# Nanobody changes against ADP-ribose pyrophosphatase

Target, ADP-ribose pyrophosphatase: MPIKTPFVATDSIIECFDDNGNFNGIVLIKRGNRPYGTALPGGFVEIGERVEDACVREMKEETGLEVSLRHLLGVYSDPKRDPRFHTVSVVYISRASGFPKAGDDAKECALFHLSQIPWEDLVFDHEKILRDYLNYKENC

Starting nanobody, numbered sequentially along the chain: EVQLVESGGGQVETGGSLRLSCQASGSSASRYNQAWFRQRPGKEREFVATIPGWVDVTTYGSSVKGRFTISRDNAKSTVYLQMNSLKPEDTAVYYCYAYNSKESSWGQGTQVTVSS

Modelled complex:
């Protein structure tokens, strides 16, 4: 019997700072595919790739930002979290300087204040992830 | 190809107000994510405010939060930056920036000068 495993994904809460070190917000994206809505940037880990490297690569591909990983927030593994198929996501808090890049063929993304998260538009289990993030920030 | 025209810049005294406008044309009816940036003398271009195209929320740079407000009038294809309680350090060229999945564009810039 061949071994079957869920897909492994990674997502990140990218904390964006200005040149003076002031926090400007986090990056969220507009999904272009089902499920439609607002999500954290992220993607699948490729065969032969470490999850840390996948996270940095996906943040660059989707937002144009060079990120540094700061913390592992958690592993989100509810079998129903992704309506398409069984996924497990490894979620990092990361840092970048600047504004998420947009342009030809780039993902649509923008900066959001923590008080302006569009909770009712979030897909997957990203509401849970972002609430866990807010709790983490409050208790640090 | 979307074209952006800023207007509303000028000279104003400390504590005064200005409203910048950014009107989009050339690409009809497309929804854009929009932002304002500024370039202060001797500095790199910096983020001021943004309003995403797909949700109605706003985000501000720390130096302008509480004083500036970004807003959008979809019927006029126009985004505004209301600037209140202006300070000399707000003196800059202000640029409108618009983008979506297909294209992005910068405006030509409009000068704002805040005198003491």
């Amino acid at each position: 019997m061949p071994i079957k495993t869920p897909f492994v994904a990674t997502d990140s809460i990218i904390e964006c700072f200005d040149d003076n070190g002031n926090f400007n917000g986090i990056v969220l994206i507009k999904r272009g595919n089902r499920p439609y809505g607002t999500a954290l940037p992220g993607g699948f880990v490729e065969i032969g790739e470490r999850v840390e490297d996948a996270c940095v690569r996906e943040m660059k591909e989707e937002t144009g930002l060079e990120v540094s990983l700061r913390h592992l927030l958690g592993v989100y593994s509810d079998p129903k979290r992704d309506p398409r198929f069984h996924t497990v996501s490894v979620v990092y808090i990361s840092r970048a300087s600047g504004f998420p890049k947009a342009g030809d063929d780039a993902k649509e993304c923008a900066l959001f204040h923590l008080s302006q998260i569009p909770w009712e538009d979030l897909v997957f289990d990203h509401e849970k992830i972002l609430r866990d993030y807010l709790n983490y920030k409050e208790n640090c | 190809e979307v074209q952006l025209v800023e207007s509303g810049g000028g000279q104003v005294e400390t504590g005064g107000s200005l409203r910048l406008s950014c009107q989009a044309s050339g690409s009809s009816a497309s929804r854009y994510n929009q932002a304002w940036f500024r370039q202060r003398p001797g500095k790199e271009r910096e983020f001021v405010a943004t309003i995403p195209g797909w949700v109605d929320v706003t985000t501000y740079g720390s130096s302008v939060k509480g004083r500036f407000t970004i807003s959008r009038d979809n019927a006029k294809s126009t985004v505004y930056l209301q600037m209140n309680s202006l300070k000399p350090e707000d003196t800059a060229v202000y640029y409108c920036y618009a983008y979506n999945s297909k294209e992005s564009s910068w405006g030509q810039g409009t000068q704002v000068t805040v005198s003491s």

Every structure and effect on binding described here was computed, and none was measured in an experiment.

## Round 1: T58L+S104G

The binder's Thr58, in CDR2, only grazed target His113 and Gln116, and Ser104, in CDR3, had no steady contact. Changing them to leucine and glycine was predicted to be very damaging. Leu58 brushed Gln116, Gly104 found no partner, and the binder's Ser62 and Lys65 stopped packing against target Asn22 and His113, respectively. The effects of the two changes could not be separated.

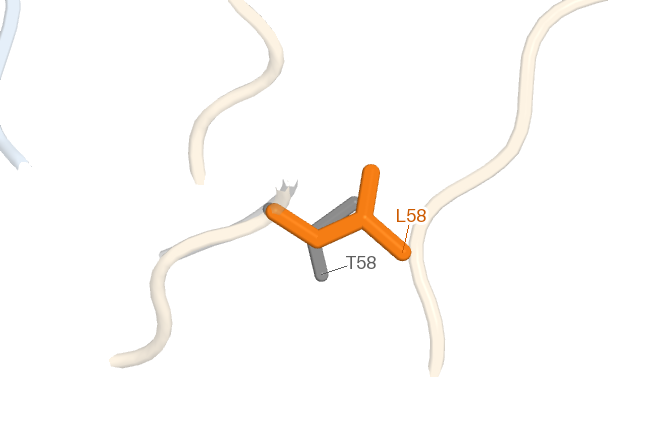
T58L, with the old side chain gray and the new one orange; target residues, blue in other close-ups, are too distant to appear. These views use one predicted model apiece and draw its polar contacts as dashes; some don't hold up in repeat predictions, and the text doesn't count them.

## Round 2: P52V

Pro52, in CDR2, rested against target Ala110 and Phe112. Valine was predicted to be tolerated, but the starting design remained the current lead. Val52 kept both contacts, suggesting that another compact nonpolar residue fitted here, although binder Thr59 lost its hydrogen bond to the backbone of target His113.

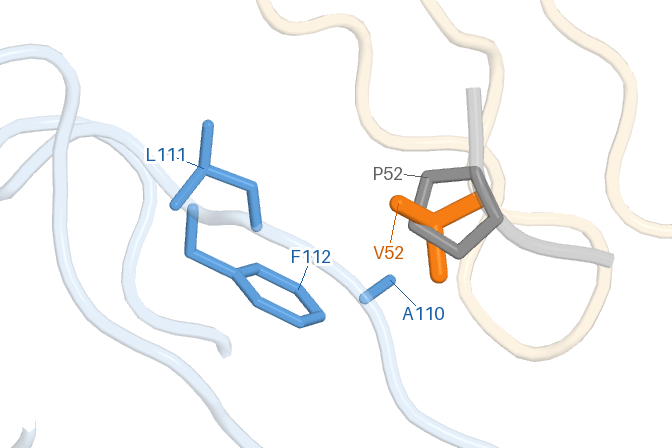
P52V beside target Ala110, Leu111 and Phe112.

## Round 3: E103R

This change reversed the charge of CDR3's Glu103, which had no lasting contact with the target. Computed binding went down. Arg103 had no steady partner either, so the contacts did not explain the loss.

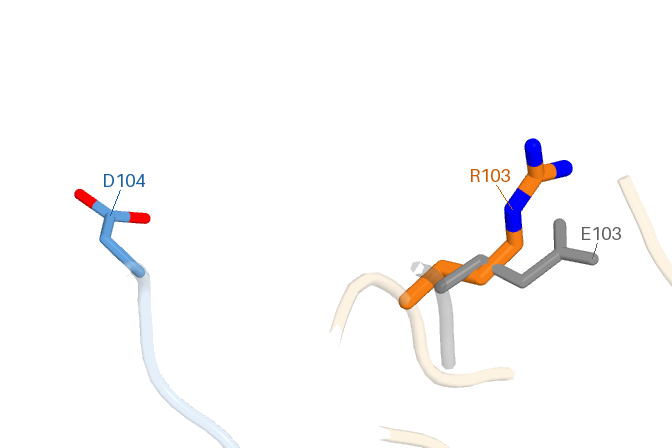
E103R with target Asp104.

## Round 4: T50S+T59Y

In CDR2, Thr50 lay against target Phe99, while Thr59 touched target Leu111, Phe112 and His113 and hydrogen-bonded to the backbone of Leu111 and His113. With serine and tyrosine in their places, the modelled interaction got much weaker.

The binder shifted, with Ser50 bonding to target Gln116 and Tyr59 to His113. Despite other new contacts, its framework Phe47 left target Phe99 and Leu111, and its Pro52 left Ala110. The bulky tyrosine may have displaced this hydrophobic packing, though serine could have contributed.

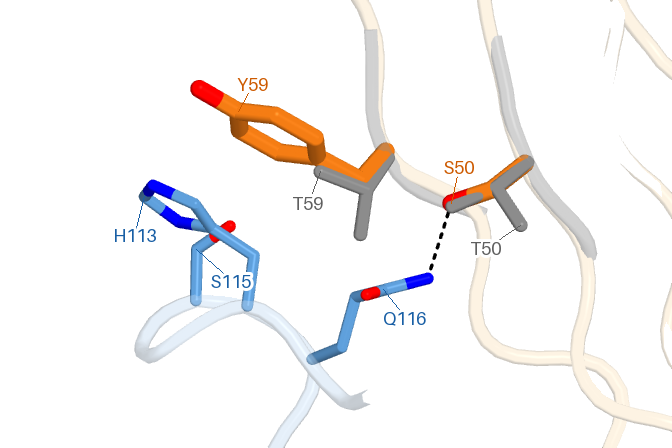
T50S+T59Y near target His113, Ser115 and Gln116, with the old binder overlaid on the new pose.

## Round 5: W54D+V55N

CDR2's Trp54 contacted target Leu28, Ile29, Lys30, Glu108, Cys109, Ala110 and Phe112, and hydrogen-bonded to Thr38. Its neighbour Val55 touched target Phe112 and Pro118. Aspartate and asparagine at these positions sent computed binding sharply down. The variant could not be placed reliably on the target, probably because two small polar residues could not replace so much nonpolar surface.

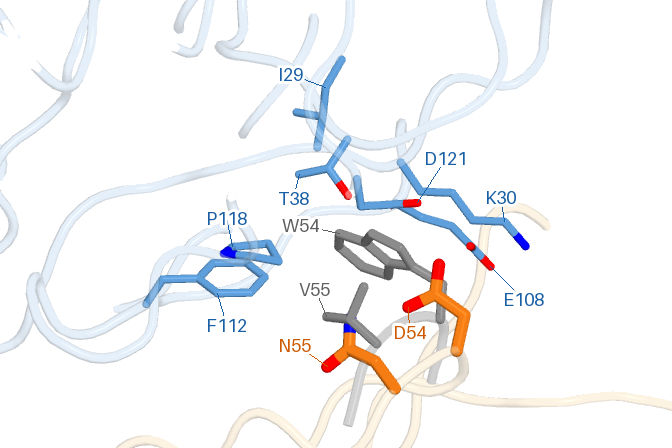
W54D+V55N overlaid on the earlier pose, among target residues including Lys30, Thr38, Glu108, Phe112 and Pro118.

## Round 6: V57A

Val57, in CDR2, leaned on target Phe112. Trimming it to alanine was predicted to be advantageous, and this variant became the current lead. Ala57 still reached Phe112, and the backbone of binder Thr58 gained a hydrogen bond to target Gln116, although binder Lys65 lost its packing against His113. The smaller side chain may have let the neighbouring backbone settle closer.

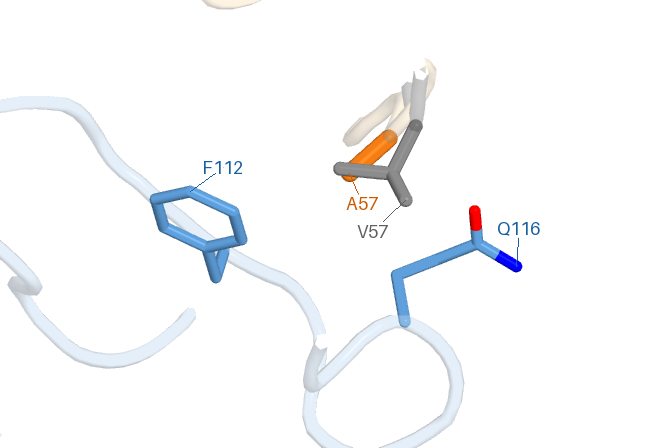
V57A with target Phe112 and Gln116.

## Round 7: N33T+P52V

In the current lead, CDR1's Asn33 hydrogen-bonded to target Glu108, and Pro52 touched target Ala110 and Phe112. With threonine and valine, the modelled interaction got stronger, and both changes were carried forward alongside V57A.

Thr33 only skimmed Glu108 and Ala110, while Val52 kept proline's partners. Binder Val55 gained packing against target Pro118 and Asp121, and Thr59 traded its bonds to the target backbone at Leu111 and His113 for one at Asn24. Because P52V alone had been neutral, the gain probably involved Thr33 or an interplay among the three changes.

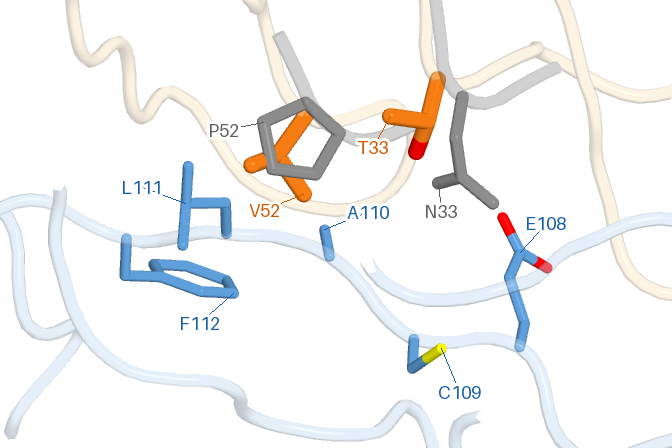
N33T+P52V along the target stretch from Glu108 to Phe112.

## Round 8: T58I+T59V

Binder Thr58 bonded through its backbone to target Gln116, while Thr59 bonded to the backbone of target Asn24 and touched Leu111 and His113. Making both nonpolar lowered computed binding. Ile58 kept its backbone bond, and Val59 packed against Leu111, Phe112 and His113 without hydrogen bonding. Binder Lys65 also lost a bond to His113. The missing hydroxyl at position 59 was a plausible cause.

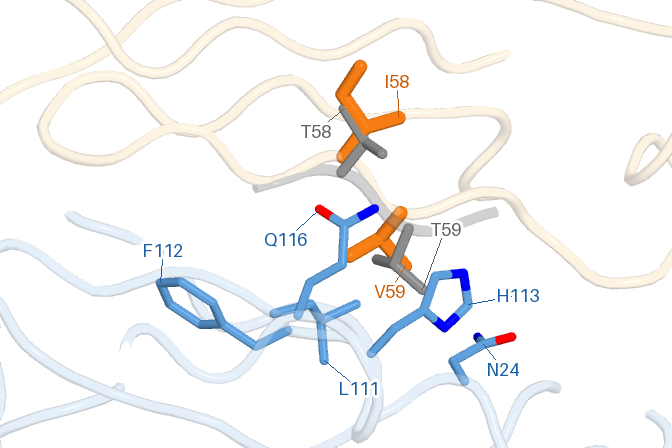
T58I+T59V with target Asn24, Leu111, Phe112, His113 and Gln116.

## Round 9: T58I+Y99F

Tyr99, in the binder's CDR3, sat against target Phe99 and Ala102 and hydrogen-bonded to the Cys109 backbone; Thr58 held its backbone bond to target Gln116. Changing both was predicted to be severely damaging. Ile58 retained its bond, and the new phenylalanine preserved the ring contacts but could not bond to Cys109. That pointed to the tyrosine hydroxyl, although neither change was tested alone.

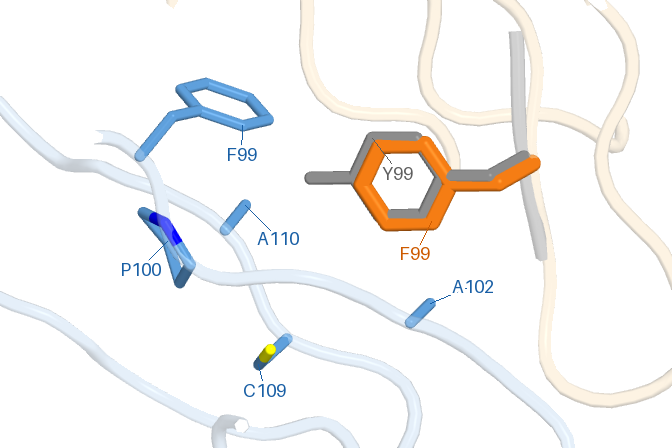
Y99F with target Phe99, Pro100, Ala102, Cys109 and Ala110.

## Round 10: T33R+V52L

Binder Thr33 lightly touched target Glu108 and Ala110, and Val52 lay against target Ala110 and Phe112. When they were enlarged to arginine and leucine, computed binding fell steeply. No dependable binding arrangement emerged. Crowding by either residue may have outweighed any attraction between arginine and Glu108.

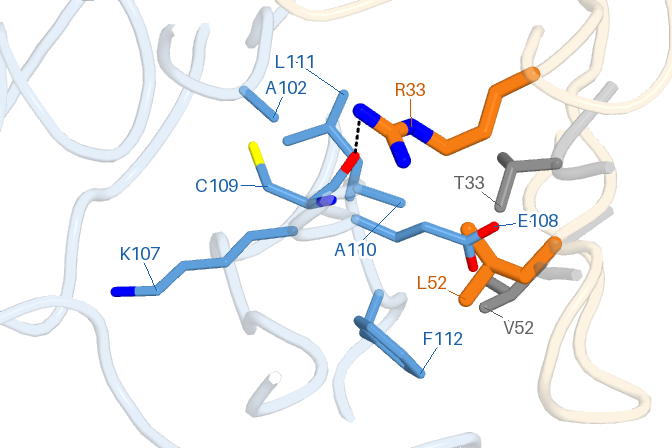
T33R+V52L with target Ala102 and the stretch from Lys107 to Phe112.

## Round 11: T58K

Lysine replaced binder Thr58, whose backbone bonded to target Gln116. The modelled interaction was essentially unchanged, and the current lead stayed. Lys58 made the same bond, which likely depended little on the side chain.

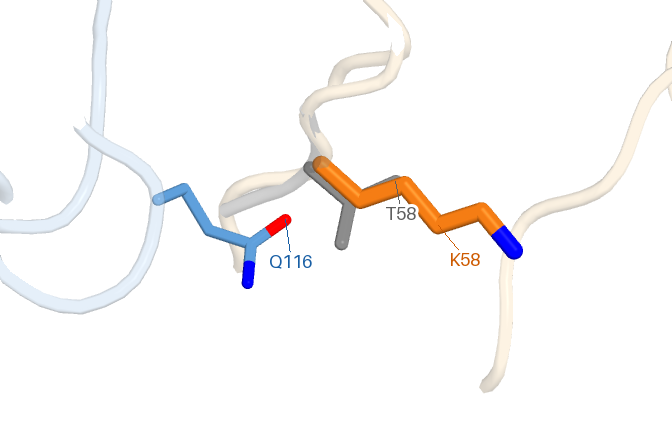
T58K beside target Gln116.

## Round 12: T58Q

The same threonine, with its backbone link to target Gln116, was changed to glutamine. This was predicted to be tolerated but was not kept. The link again survived and, as with lysine, binder Thr59 switched its bonding back to target Leu111 and His113. Binder Glu44 came near the like-charged target Asp19 without an evident net cost.

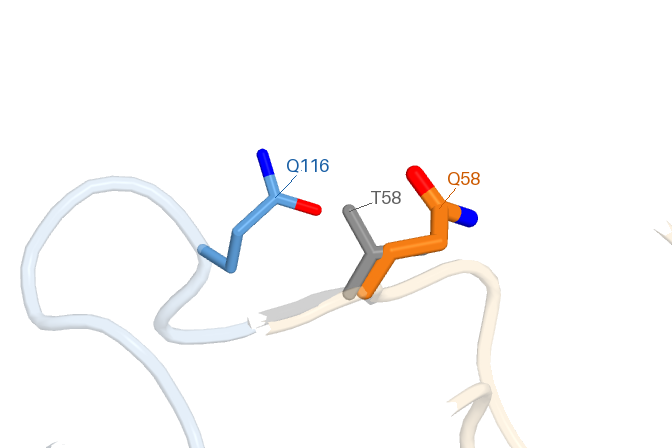
T58Q beside target Gln116.

## Round 13: T59I

Binder Thr59, which bonded to the backbone of target Asn24 and touched Leu111 and His113, became isoleucine. Computed binding went down. Ile59 contacted Leu111, Phe112 and His113 but formed no hydrogen bond, while binder Phe47 lost target Asn24 and binder Thr50 lost target Phe99. This single change supported the idea that nonpolar packing could not substitute for the threonine hydroxyl.

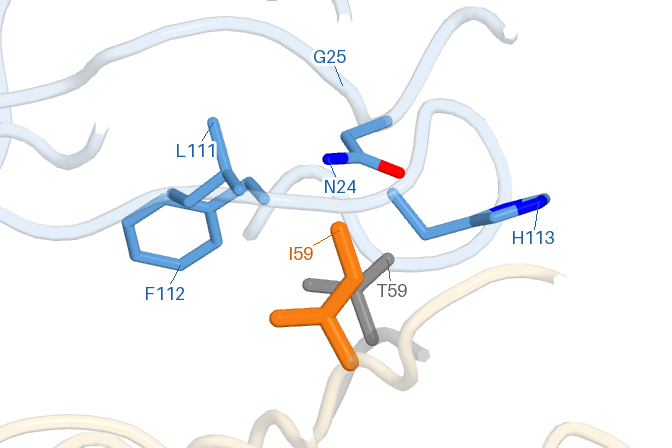
T59I among target Asn24, Gly25, Leu111, Phe112 and His113.

## Round 14: V52I+S101D

Binder Val52 contacted target Ala110 and Phe112, while CDR3's Ser101 just reached target Ala106 and Glu108. Isoleucine and aspartate left computed binding about level, and neither was carried forward. Ile52 kept valine's partners, and Asp101 sat near the similarly negative Glu108. New contacts from binder Tyr60 and Lys65 to target His113 may have offset that repulsion and some packing lost by binder Phe47 and Thr50.

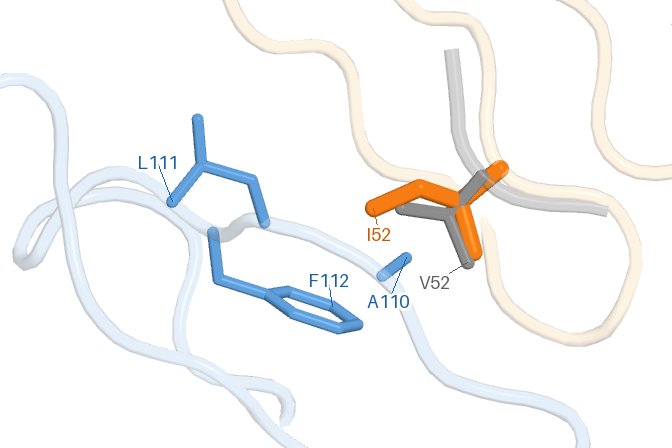
V52I beside target Ala110, Leu111 and Phe112.

## Round 15: T59Y+Y99L

Binder Thr59 and Tyr99 both hydrogen-bonded to the target backbone, at Asn24 and Cys109, and Tyr99 also touched target Phe99 and Ala102. With tyrosine and leucine, the modelled interaction got far weaker.

Tyr59 bonded to the backbone of target Phe23 and Asn24. Leu99 touched target Pro100, Lys101 and Ala102 but gave up Phe99 and Cys109, and binder Phe47 lost target Leu111. Extra bulk at position 59, loss of the ring and hydroxyl at 99, or both could have been responsible.

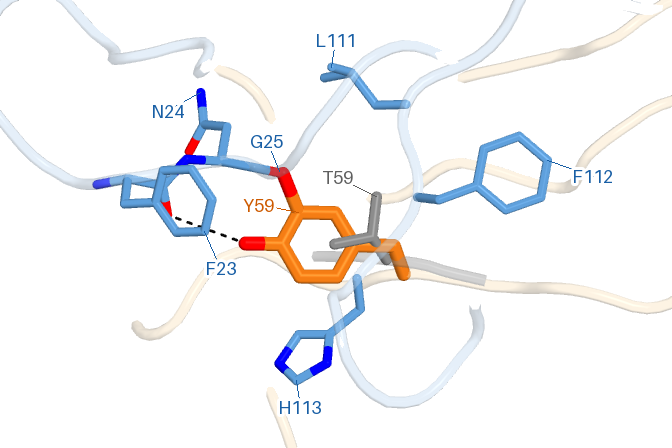
T59Y with target Phe23 to Gly25 and Leu111 to His113.

## N33T+P52V+V57A

The lead from round 7 was the best design overall, with a confidently modelled interface and stronger predicted binding than the start.

Final sequence: EVQLVESGGGQVETGGSLRLSCQASGSSASRYTQAWFRQRPGKEREFVATIVGWVDATTYGSSVKGRFTISRDNAKSTVYLQMNSLKPEDTAVYYCYAYNSKESSWGQGTQVTVSS

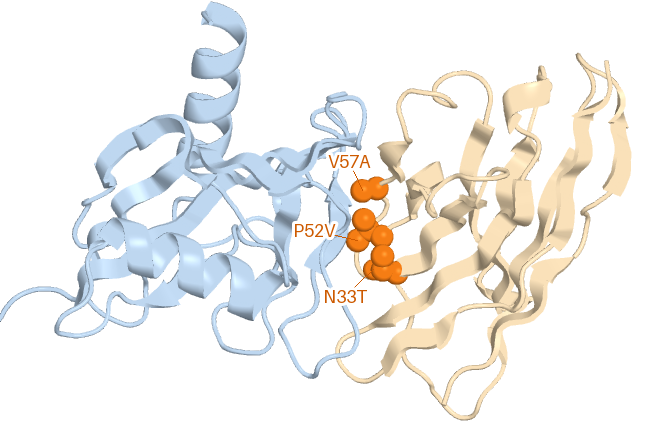
The final complex, with the target pale blue, the binder pale orange and the side chains from N33T+P52V+V57A as orange spheres.

## What the predictions favored

The predictions favored nonpolar cover for two target phenylalanines. Binder Phe37, Phe47, Thr50 and Tyr99 gathered at target Phe99, while Val52, Trp54, Val55 and Ala57 met target Phe112, with tryptophan reaching the most target residues. Alanine was preferred to valine at position 57, and position 52 accepted proline, valine or isoleucine.

They also favored hydroxyl-bearing residues that bonded to the target backbone: a compact threonine at 59 and a tyrosine at 99. Position 58 worked through its own backbone and tolerated lysine or glutamine.

The changes to avoid, by these predictions, were nonpolar or bulky residues at 59 and arginine at 103. Paired changes alone also argued against small polar residues at 54 and 55, arginine at 33 with leucine at 52, nonpolar residues at 58, and replacing Tyr99.